Substitutions in a nanobody designed against a Tat pathway signal sequence domain protein

The target was a Tat pathway signal sequence domain protein from Hyphomicrobiaceae.

Target sequence: MLLLGLGTAVAEEGNIAIELNKLEAHDKDCRAYFVIDNKNDNSYETLKLDIVLFRPDGVIGQRFAVELAPLKAKKRTVKLFDVAGTACDEVGSFLINEVLECKADSGEVSDCLQDISVSSRTDNQLTK

Starting nanobody, numbered sequentially: EVQLVESGGGLVQAGGSLRLSCVASGIKDAFLTAAWYRQPPGNERDWVATINLWETRYADSVKGRFTVSRDNAKNTLYLQMNSLEPEDTATYYCWDQSINIWGQGTLVTVSS

A model of the two together, with the target as the first chain:
């Protein structure tokens, strides 16, 4: 009788949830709306990300350093990010390539990428 | 409090040059990704140039004439504008894209 098939293989659900909520044209740029839900008891003073934009054909188009902090504990925050010089039909997807710096109110945090989960409500993917 | 303050705008004749500066205060390591935009009178705001940790990018209309640069020690973003034309007349804004903070703008007028 096998009763061990329900082992808790913990996939990191990520307590910093980043959702690509909307893309909309703004002048000649593409405005991205990110909803960040910090489910941790920590607030974050710094969360700097290396983000890569891919064109619709899958070729790298641009690369950005962005700051998402401050993020209050147990709170959702909306961040707007305009993709400079780029129309929305030129946006394929976004990749969180690397966490450049991550600092909570408790000090430096070494594994914030693992604590980030990503999703999209759009046809454009957000991955890590 | 984070503030971005542009300076260096003014009246210049066609063919001339100007250097715009944008000084950040209230933050360390400003301009991780930053841009210059311009808004011609009665028109929408147009992207001019971007600088990030890895590269610079320029709008086609300014390539070869404008150069964006950054001085980390002075927490300052620059736009060197050469071979100015009347169509470069606009209010120029700096933008720290990585923290989504705008400056108030500096007016550049290029006369023929």
């Amino acid at each position: 009788m096998l009763l061990l098939g329900l082992g808790t293989a913990v996939a990191e659900e990520g307590n910093i949830a980043i959702e690509l909520n909307k893309l909309e044209a703004h002048d000649k740029d593409c405005r991205a709306y990110f909803v960040i839900d910090n489910k941790n008891d920590n607030s974050y003073e710094t969360l700097k990300l290396d983000i890569v934009l891919f064109r619709p054909d899958g070729v790298i188009g641009q690369r950005f350093a962005v700051e998402l902090a401050p993020l209050k504990a147990k709170k959702r925050t909306v961040k707007l990010f305009d993709v400079a010089g780029t129309a929305c039909d030129e946006v394929g997807s976004f990749l969180i390539n690397e966490v450049l710096e991550c600092k909570a109110d408790s000090g430096e945090v070494s594994d914030c990428l693992q604590d980030i989960s990503v999703s999209s409500r759009t046809d454009n993917q957000l991955t890590k | 409090e984070v503030q971005l303050v542009e300076s260096g705008g003014g009246l210049v004749q066609a063919g001339g040059s100007l250097r715009l500066s944008c000084v950040a205060s209230g933050i360390k390591d400003a301009f991780l990704t930053a841009a210059w935009y311009r808004q011609p009178p009665g028109n929408e705001r147009d992207w001019v140039a971007t600088i990030n940790l890895w590269e610079t990018r320029y709008a086609d209309s300014v390539k070869g004439r404008f150069t964006v640069s950054r001085d980390n020690a002075k927490n300052t973003l620059y736009l060197q504008m050469n071979s100015l034309e009347p169509e470069d007349t606009a209010t120029y804004y700096c933008w720290d894209q990585s923290i989504n903070i705008w400056g108030q703008g500096t007016l550049v007028t290029v006369s023929s």

All structures and binding effects described here were computed rather than measured.

Trial 1 introduced Leu32→Ile/Thr50→Ile into the binder. Leu32 in CDR1 had rested against target Lys48, while Thr50 in CDR2 had grazed target Ala84. The variant was predicted to be affinity-neutral, and the starting design remained the baseline. Ile32 additionally reached target Ala65 and Val66, and Ile50 met Ala84. Binder Tyr37 and Trp47 lost contact with that alanine, perhaps offsetting the gains.

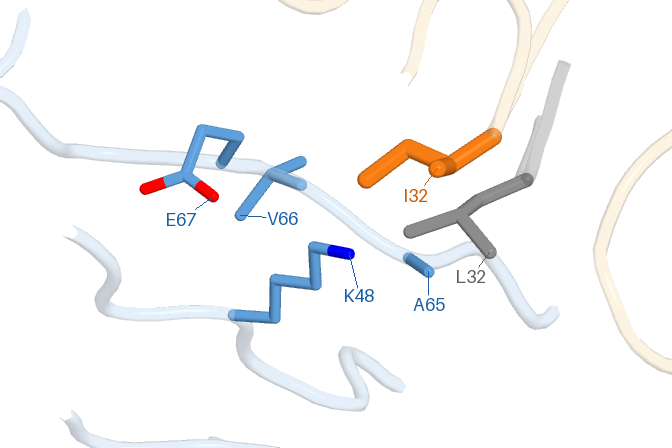
Leu32→Ile beside target Lys48, Ala65, Val66 and Glu67, with the old side chain gray, the new one orange and target residues blue. Dashes in these pictures mark polar contacts in a single prediction; the description keeps to bonds found in a majority of the models.

Trial 2 tested Thr33→Ile/Ser98→Arg. Thr33 in CDR1 had hydrogen-bonded to the backbone of target Ala65, and Ser98 in CDR3 had paired backbone to backbone with target Glu67. For predicted binding, the pair was strongly detrimental. Ile33 lay against target Phe64 and Ala65, and Arg98 against Glu67, but both hydrogen bonds disappeared. The larger side chains may have prevented a close approach to this target strand.

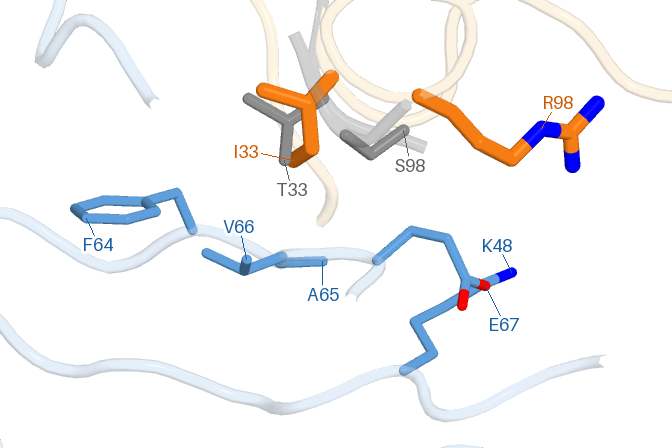
Thr33→Ile/Ser98→Arg near target Phe64, Ala65, Val66 and Glu67.

Trial 3, Thr33→Glu/Trp54→Glu, replaced the threonine bonded to target Ala65 and a CDR2 tryptophan that had covered target Asp50, Arg63 and Phe64. The substitutions were expected to make the nanobody bind far worse. Neither glutamate could be placed reliably, so contacts offered no explanation, although exchanging an aromatic ring for a negative charge near Asp50 was plausibly costly.

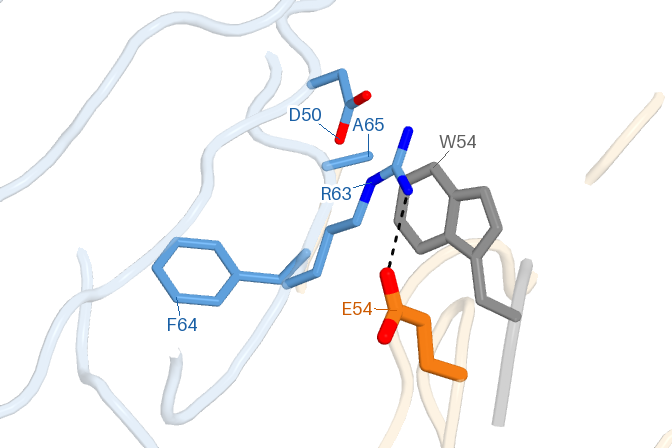
Trp54→Glu with target Asp50, Arg63, Phe64 and Ala65.

Trial 4 combined Arg57→Phe/Ser98→Asp. Arg57 in CDR2 had leaned on and hydrogen-bonded to target Gln62, while Ser98 had paired with target Glu67. The variant was computed to reduce affinity. Phe57 still touched Gln62, without the hydrogen bond. Asp98 gained a salt bridge to target Lys79, but binder Ile99 lost contact with Glu67. Either substitution could have been responsible.

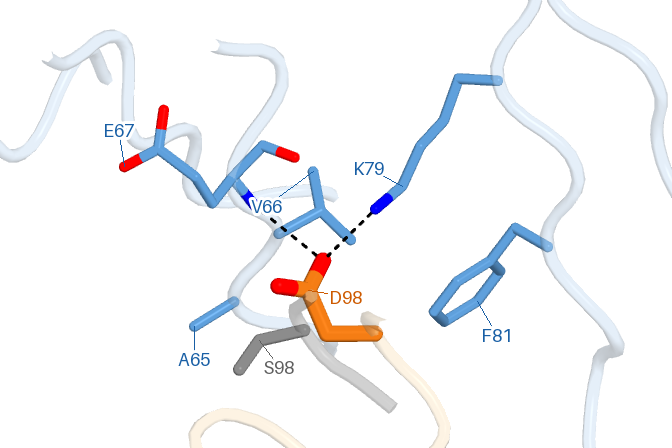
Ser98→Asp near target Val66, Glu67 and Lys79.

Trial 5 made Arg57→Lys alone, again replacing the partner of target Gln62. As far as modelled binding went, this was detrimental. Lys57 left Gln62 and hydrogen-bonded to the backbone of target Gly61. Because the charge was conserved, arginine's reach and flat guanidinium group probably mattered.

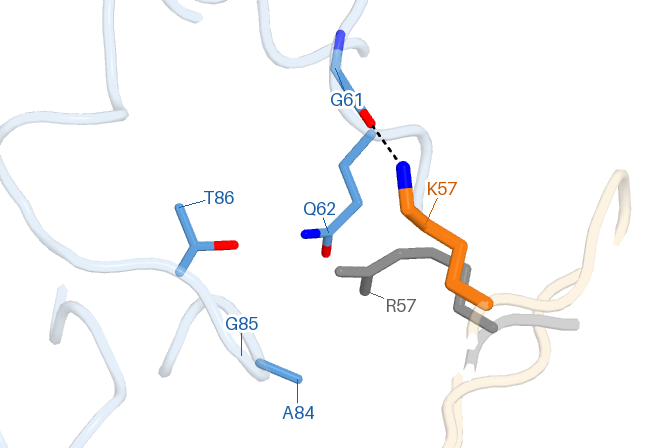
Arg57→Lys beside target Gly61 and Gln62.

Trial 6 introduced Asn52→Ile/Ser98→Tyr. Asn52 in CDR2 had hydrogen-bonded to the target backbone at Arg63, as Ser98 had at Glu67. The nanobody was predicted to bind far worse. The placement of both new residues was uncertain, leaving the cause unresolved, though two attachments to the same strand may have been disturbed.

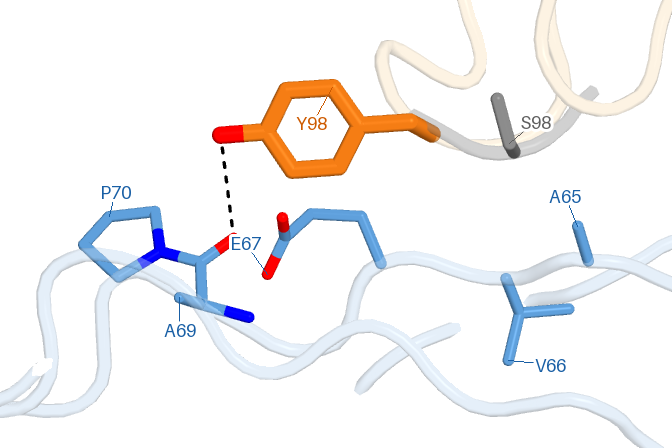
Ser98→Tyr with target Ala65, Val66, Glu67 and Pro70.

Trial 7 tested Thr33→Asn, replacing only the residue bonded to the backbone of target Ala65. The change was affinity-reducing in the prediction. Asn33 touched target Phe64 and made no bond to Ala65, suggesting that polarity alone was insufficient and that even a modestly longer side chain fitted poorly.

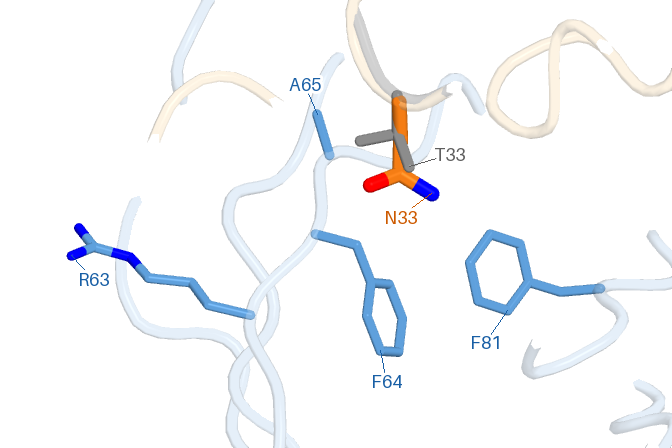
Thr33→Asn near target Phe64 and Ala65.

Trial 8, Thr33→Trp/Arg57→Gly, altered the hydrogen-bonding partners of target Ala65 and Gln62. Its computed effect on binding was strongly detrimental. Trp33 reached target Phe64, Val66, Phe81 and Val83 but lacked the backbone bond, and Gly57 had no lasting contact. The added hydrophobic packing apparently could not compensate for crowding at position 33, removal of the arginine, or both.

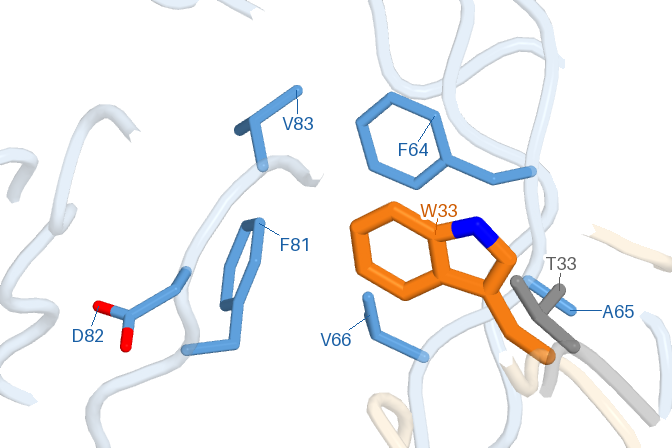
Thr33→Trp among target Phe64, Val66, Phe81 and Val83.

Trial 9 made Leu32→Glu, where leucine had rested on target Lys48. The substitution was predicted to make the nanobody bind better, and it entered the baseline. Glu32 preserved the packing and added a salt bridge to Lys48, the likely source of the gain. Binder Trp54 also picked up contact with target Ala65.

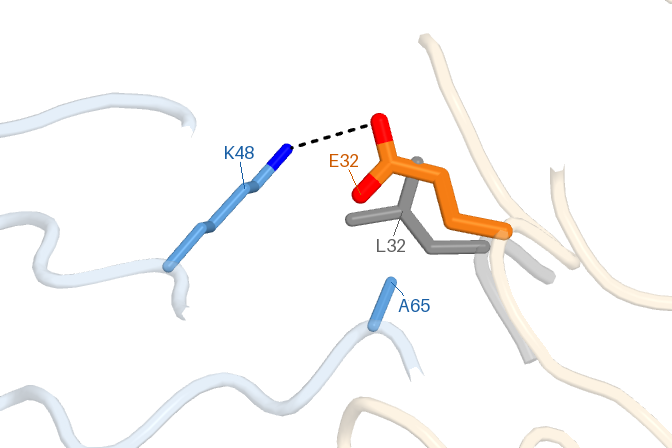
Leu32→Glu beside target Lys48 and Ala65.

Trial 10 tested Ala30→Pro/Ser98→Thr. Ala30 in CDR1 had made no persistent target contact, whereas Ser98 in this baseline had bonded to the backbones of target Ala65 and Glu67. The variant enhanced predicted affinity, and both substitutions were carried forward. Thr98 kept both bonds and nestled against target Ala65, Val66 and Glu67, while binder Lys28 gained a salt bridge to target Glu101. The extra methyl group may have improved the fit, and Pro30, still without steady contact, may have stiffened its loop, but their effects were not separated.

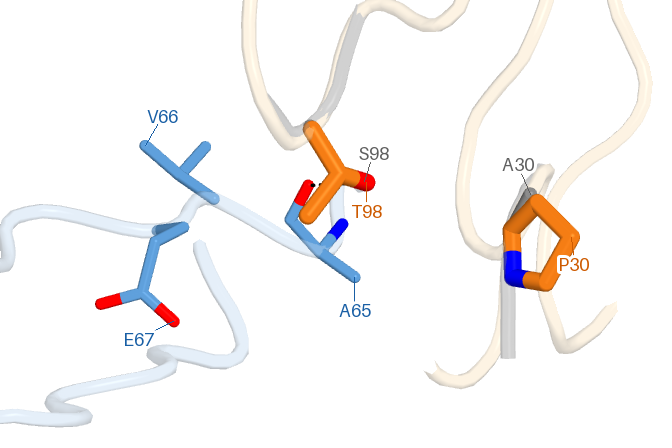
Ala30→Pro/Ser98→Thr with target Ala65, Val66 and Glu67.

Trial 11 introduced Gln97→Trp/Thr98→Glu in CDR3. Gln97 had touched target Phe64 and Phe81 and bonded to the backbone of Asp82, while Thr98 had lain along target Ala65 to Glu67. For modelled binding, the pair was highly detrimental. Trp97 met target Val66 and Phe81, and Glu98 touched only Glu67. Both positions lost their hydrogen bonds to the target backbone, a probable cause of the decline.

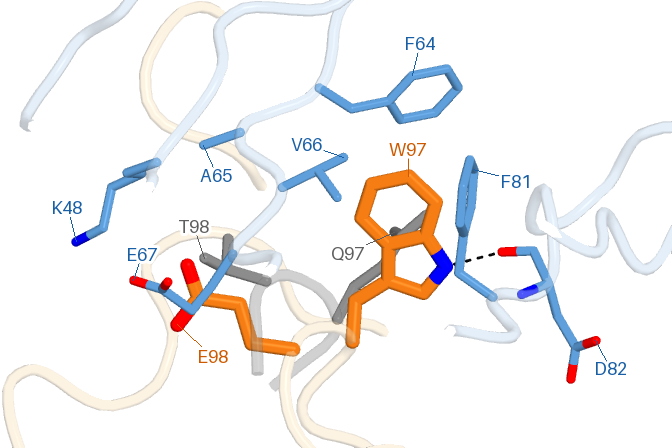
Gln97→Trp/Thr98→Glu near target Val66, Glu67, Phe81 and Asp82.

Trial 12, Trp95→Arg/Ile99→Pro, changed CDR3 residues that had rested on target Asp82 and Glu67, respectively. The nanobody was expected to bind about as well as before, and the baseline stood. Arg95 formed salt bridges with target Asp29 and Asp82 but sat near the like charge of target Arg31. Pro99 made no steady contact, and binder Thr98 lost its backbone pairing with Glu67, so gains and losses may have cancelled.

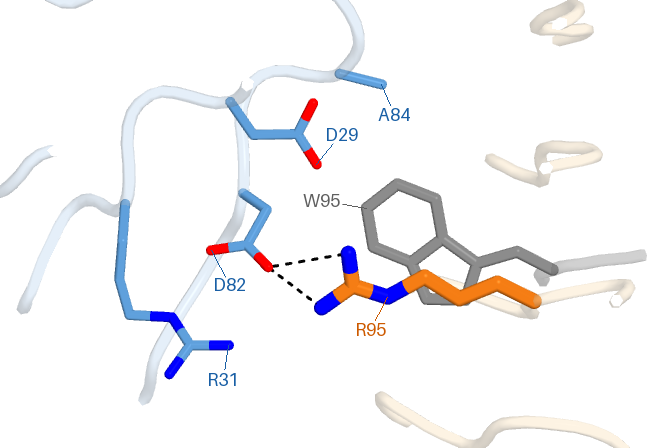
Trp95→Arg among target Asp29, Arg31 and Asp82.

Trial 13 combined Asp29→Glu/Glu55→Thr. Binder Asp29 in CDR1 had been near the similarly charged target Glu101, and Glu55 in CDR2 had brushed target Arg63. The variant was computed to be affinity-neutral and was not retained. Neither new residue engaged the target steadily, suggesting that both positions were peripheral. Binder Leu53 took over from Asn52 in bonding to the Arg63 backbone.

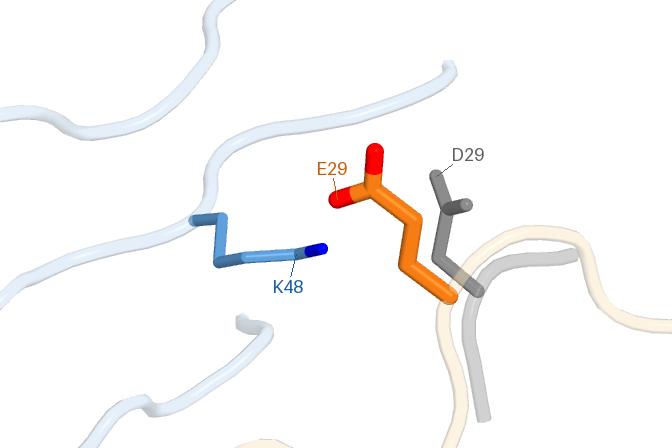
Asp29→Glu shown with target Lys48.

Trial 14 tested Glu32→Trp/Thr33→Ser. Glu32 had held the salt bridge to target Lys48, and Thr33 the bond to target Ala65. The pair was beneficial for predicted binding and joined the baseline. Trp32 spread across target Lys48, Ala65 and Leu100, Ser33 preserved the hydrogen bond, and binder Trp54 also reached Leu100. Broader nonpolar packing plausibly outweighed the lost salt bridge, although neither substitution was tested alone.

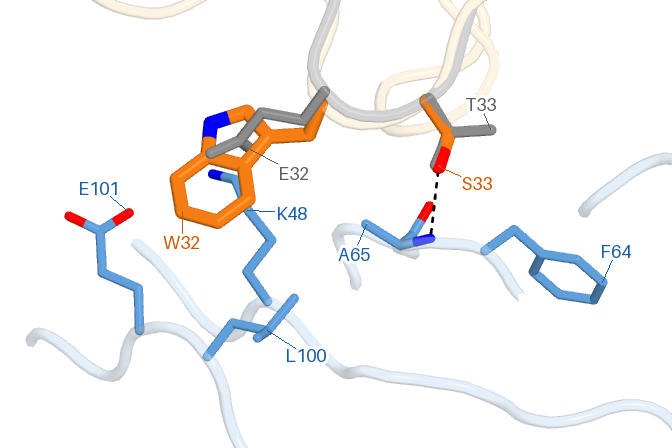
Glu32→Trp/Thr33→Ser near target Lys48, Ala65 and Leu100.

Trial 15 made Thr98→Asn. The threonine had touched target Lys48 and Ala65 to Glu67, bonding to the backbone at Ala65 and Glu67. The substitution was predicted to make the nanobody bind far worse. Asn98 hydrogen-bonded to target Ala65, Glu67 and Lys79, but lost the backbone-to-backbone pairing with Glu67 and the packing against Lys48 and Ala65. Binder Ile99 also left Glu67. A compact fit along the strand seemed to matter more than additional polar partners.

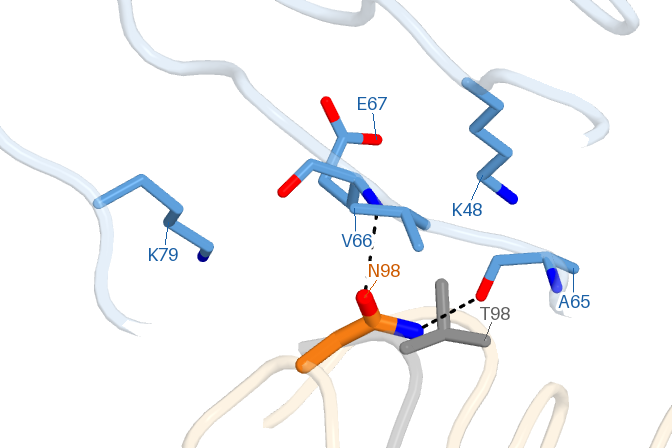
Thr98→Asn with target Lys48, Ala65, Glu67 and Lys79.

Trial 16, Trp32→Phe/Ser33→Gly, replaced the ring covering target Lys48, Ala65 and Leu100 and the serine bonded to Ala65. The variant was affinity-neutral in the prediction, leaving the baseline unchanged. Phe32 contacted target Phe64, Ala65 and Leu100, while Gly33 only skimmed Phe64. Binder Trp54 lost several contacts, and Asn52 gained a hydrogen bond to target Gln62. The bond from position 33 thus appeared dispensable in this setting, where the residue stayed small.

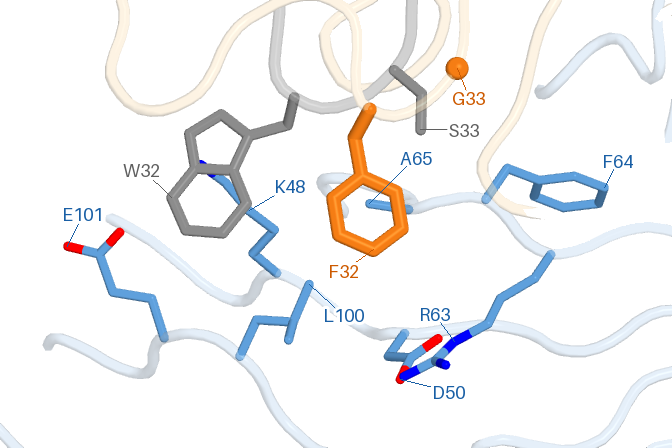
Trp32→Phe/Ser33→Gly near target Phe64, Ala65 and Leu100.

The best design came from trial 14, carried Ala30→Pro/Leu32→Trp/Thr33→Ser/Ser98→Thr, and had a confidently modelled interface. It was predicted to bind far better than the starting nanobody.

Final sequence: EVQLVESGGGLVQAGGSLRLSCVASGIKDPFWSAAWYRQPPGNERDWVATINLWETRYADSVKGRFTVSRDNAKNTLYLQMNSLEPEDTATYYCWDQTINIWGQGTLVTVSS

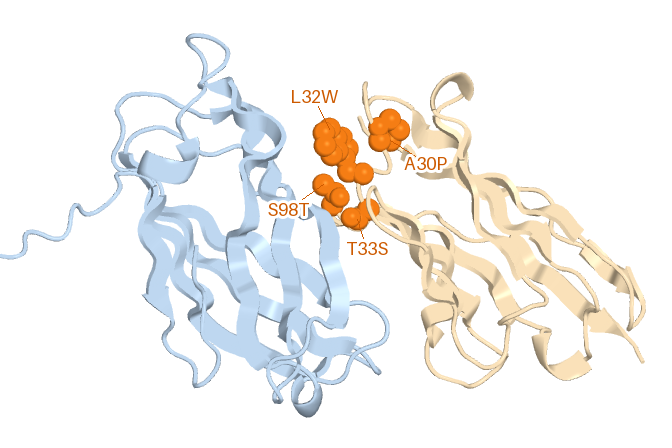
The final complex, with the target pale blue, the binder pale orange and side chains that differ from the start as orange spheres.

Overall, the predictions favored a binder that closely followed the target strand from Gln62 to Glu67, with small hydroxyl-bearing residues, Ser33 and Thr98, bonding to its backbone. At binder position 32 they favored glutamate over leucine beside target Lys48 and, better still, an aromatic ring reaching target Leu100 together with a small residue at 33. Arginine was preferred to lysine at 57. Binder Asn52, Trp54, Trp95, Gln97 and Ile99 supplied the other CDR contacts, while framework Tyr37, Asp46 and Trp47 met the target around Lys28, Asp29 and Ala84.

The predictions argued against side chains larger than threonine at binder positions 33 and 98, even those offering new contacts, although only asparagine was tested alone at each. Replacements of Asn52, Trp54 and Gln97 also fared poorly, but always accompanied such a substitution, so their own cost remained uncertain.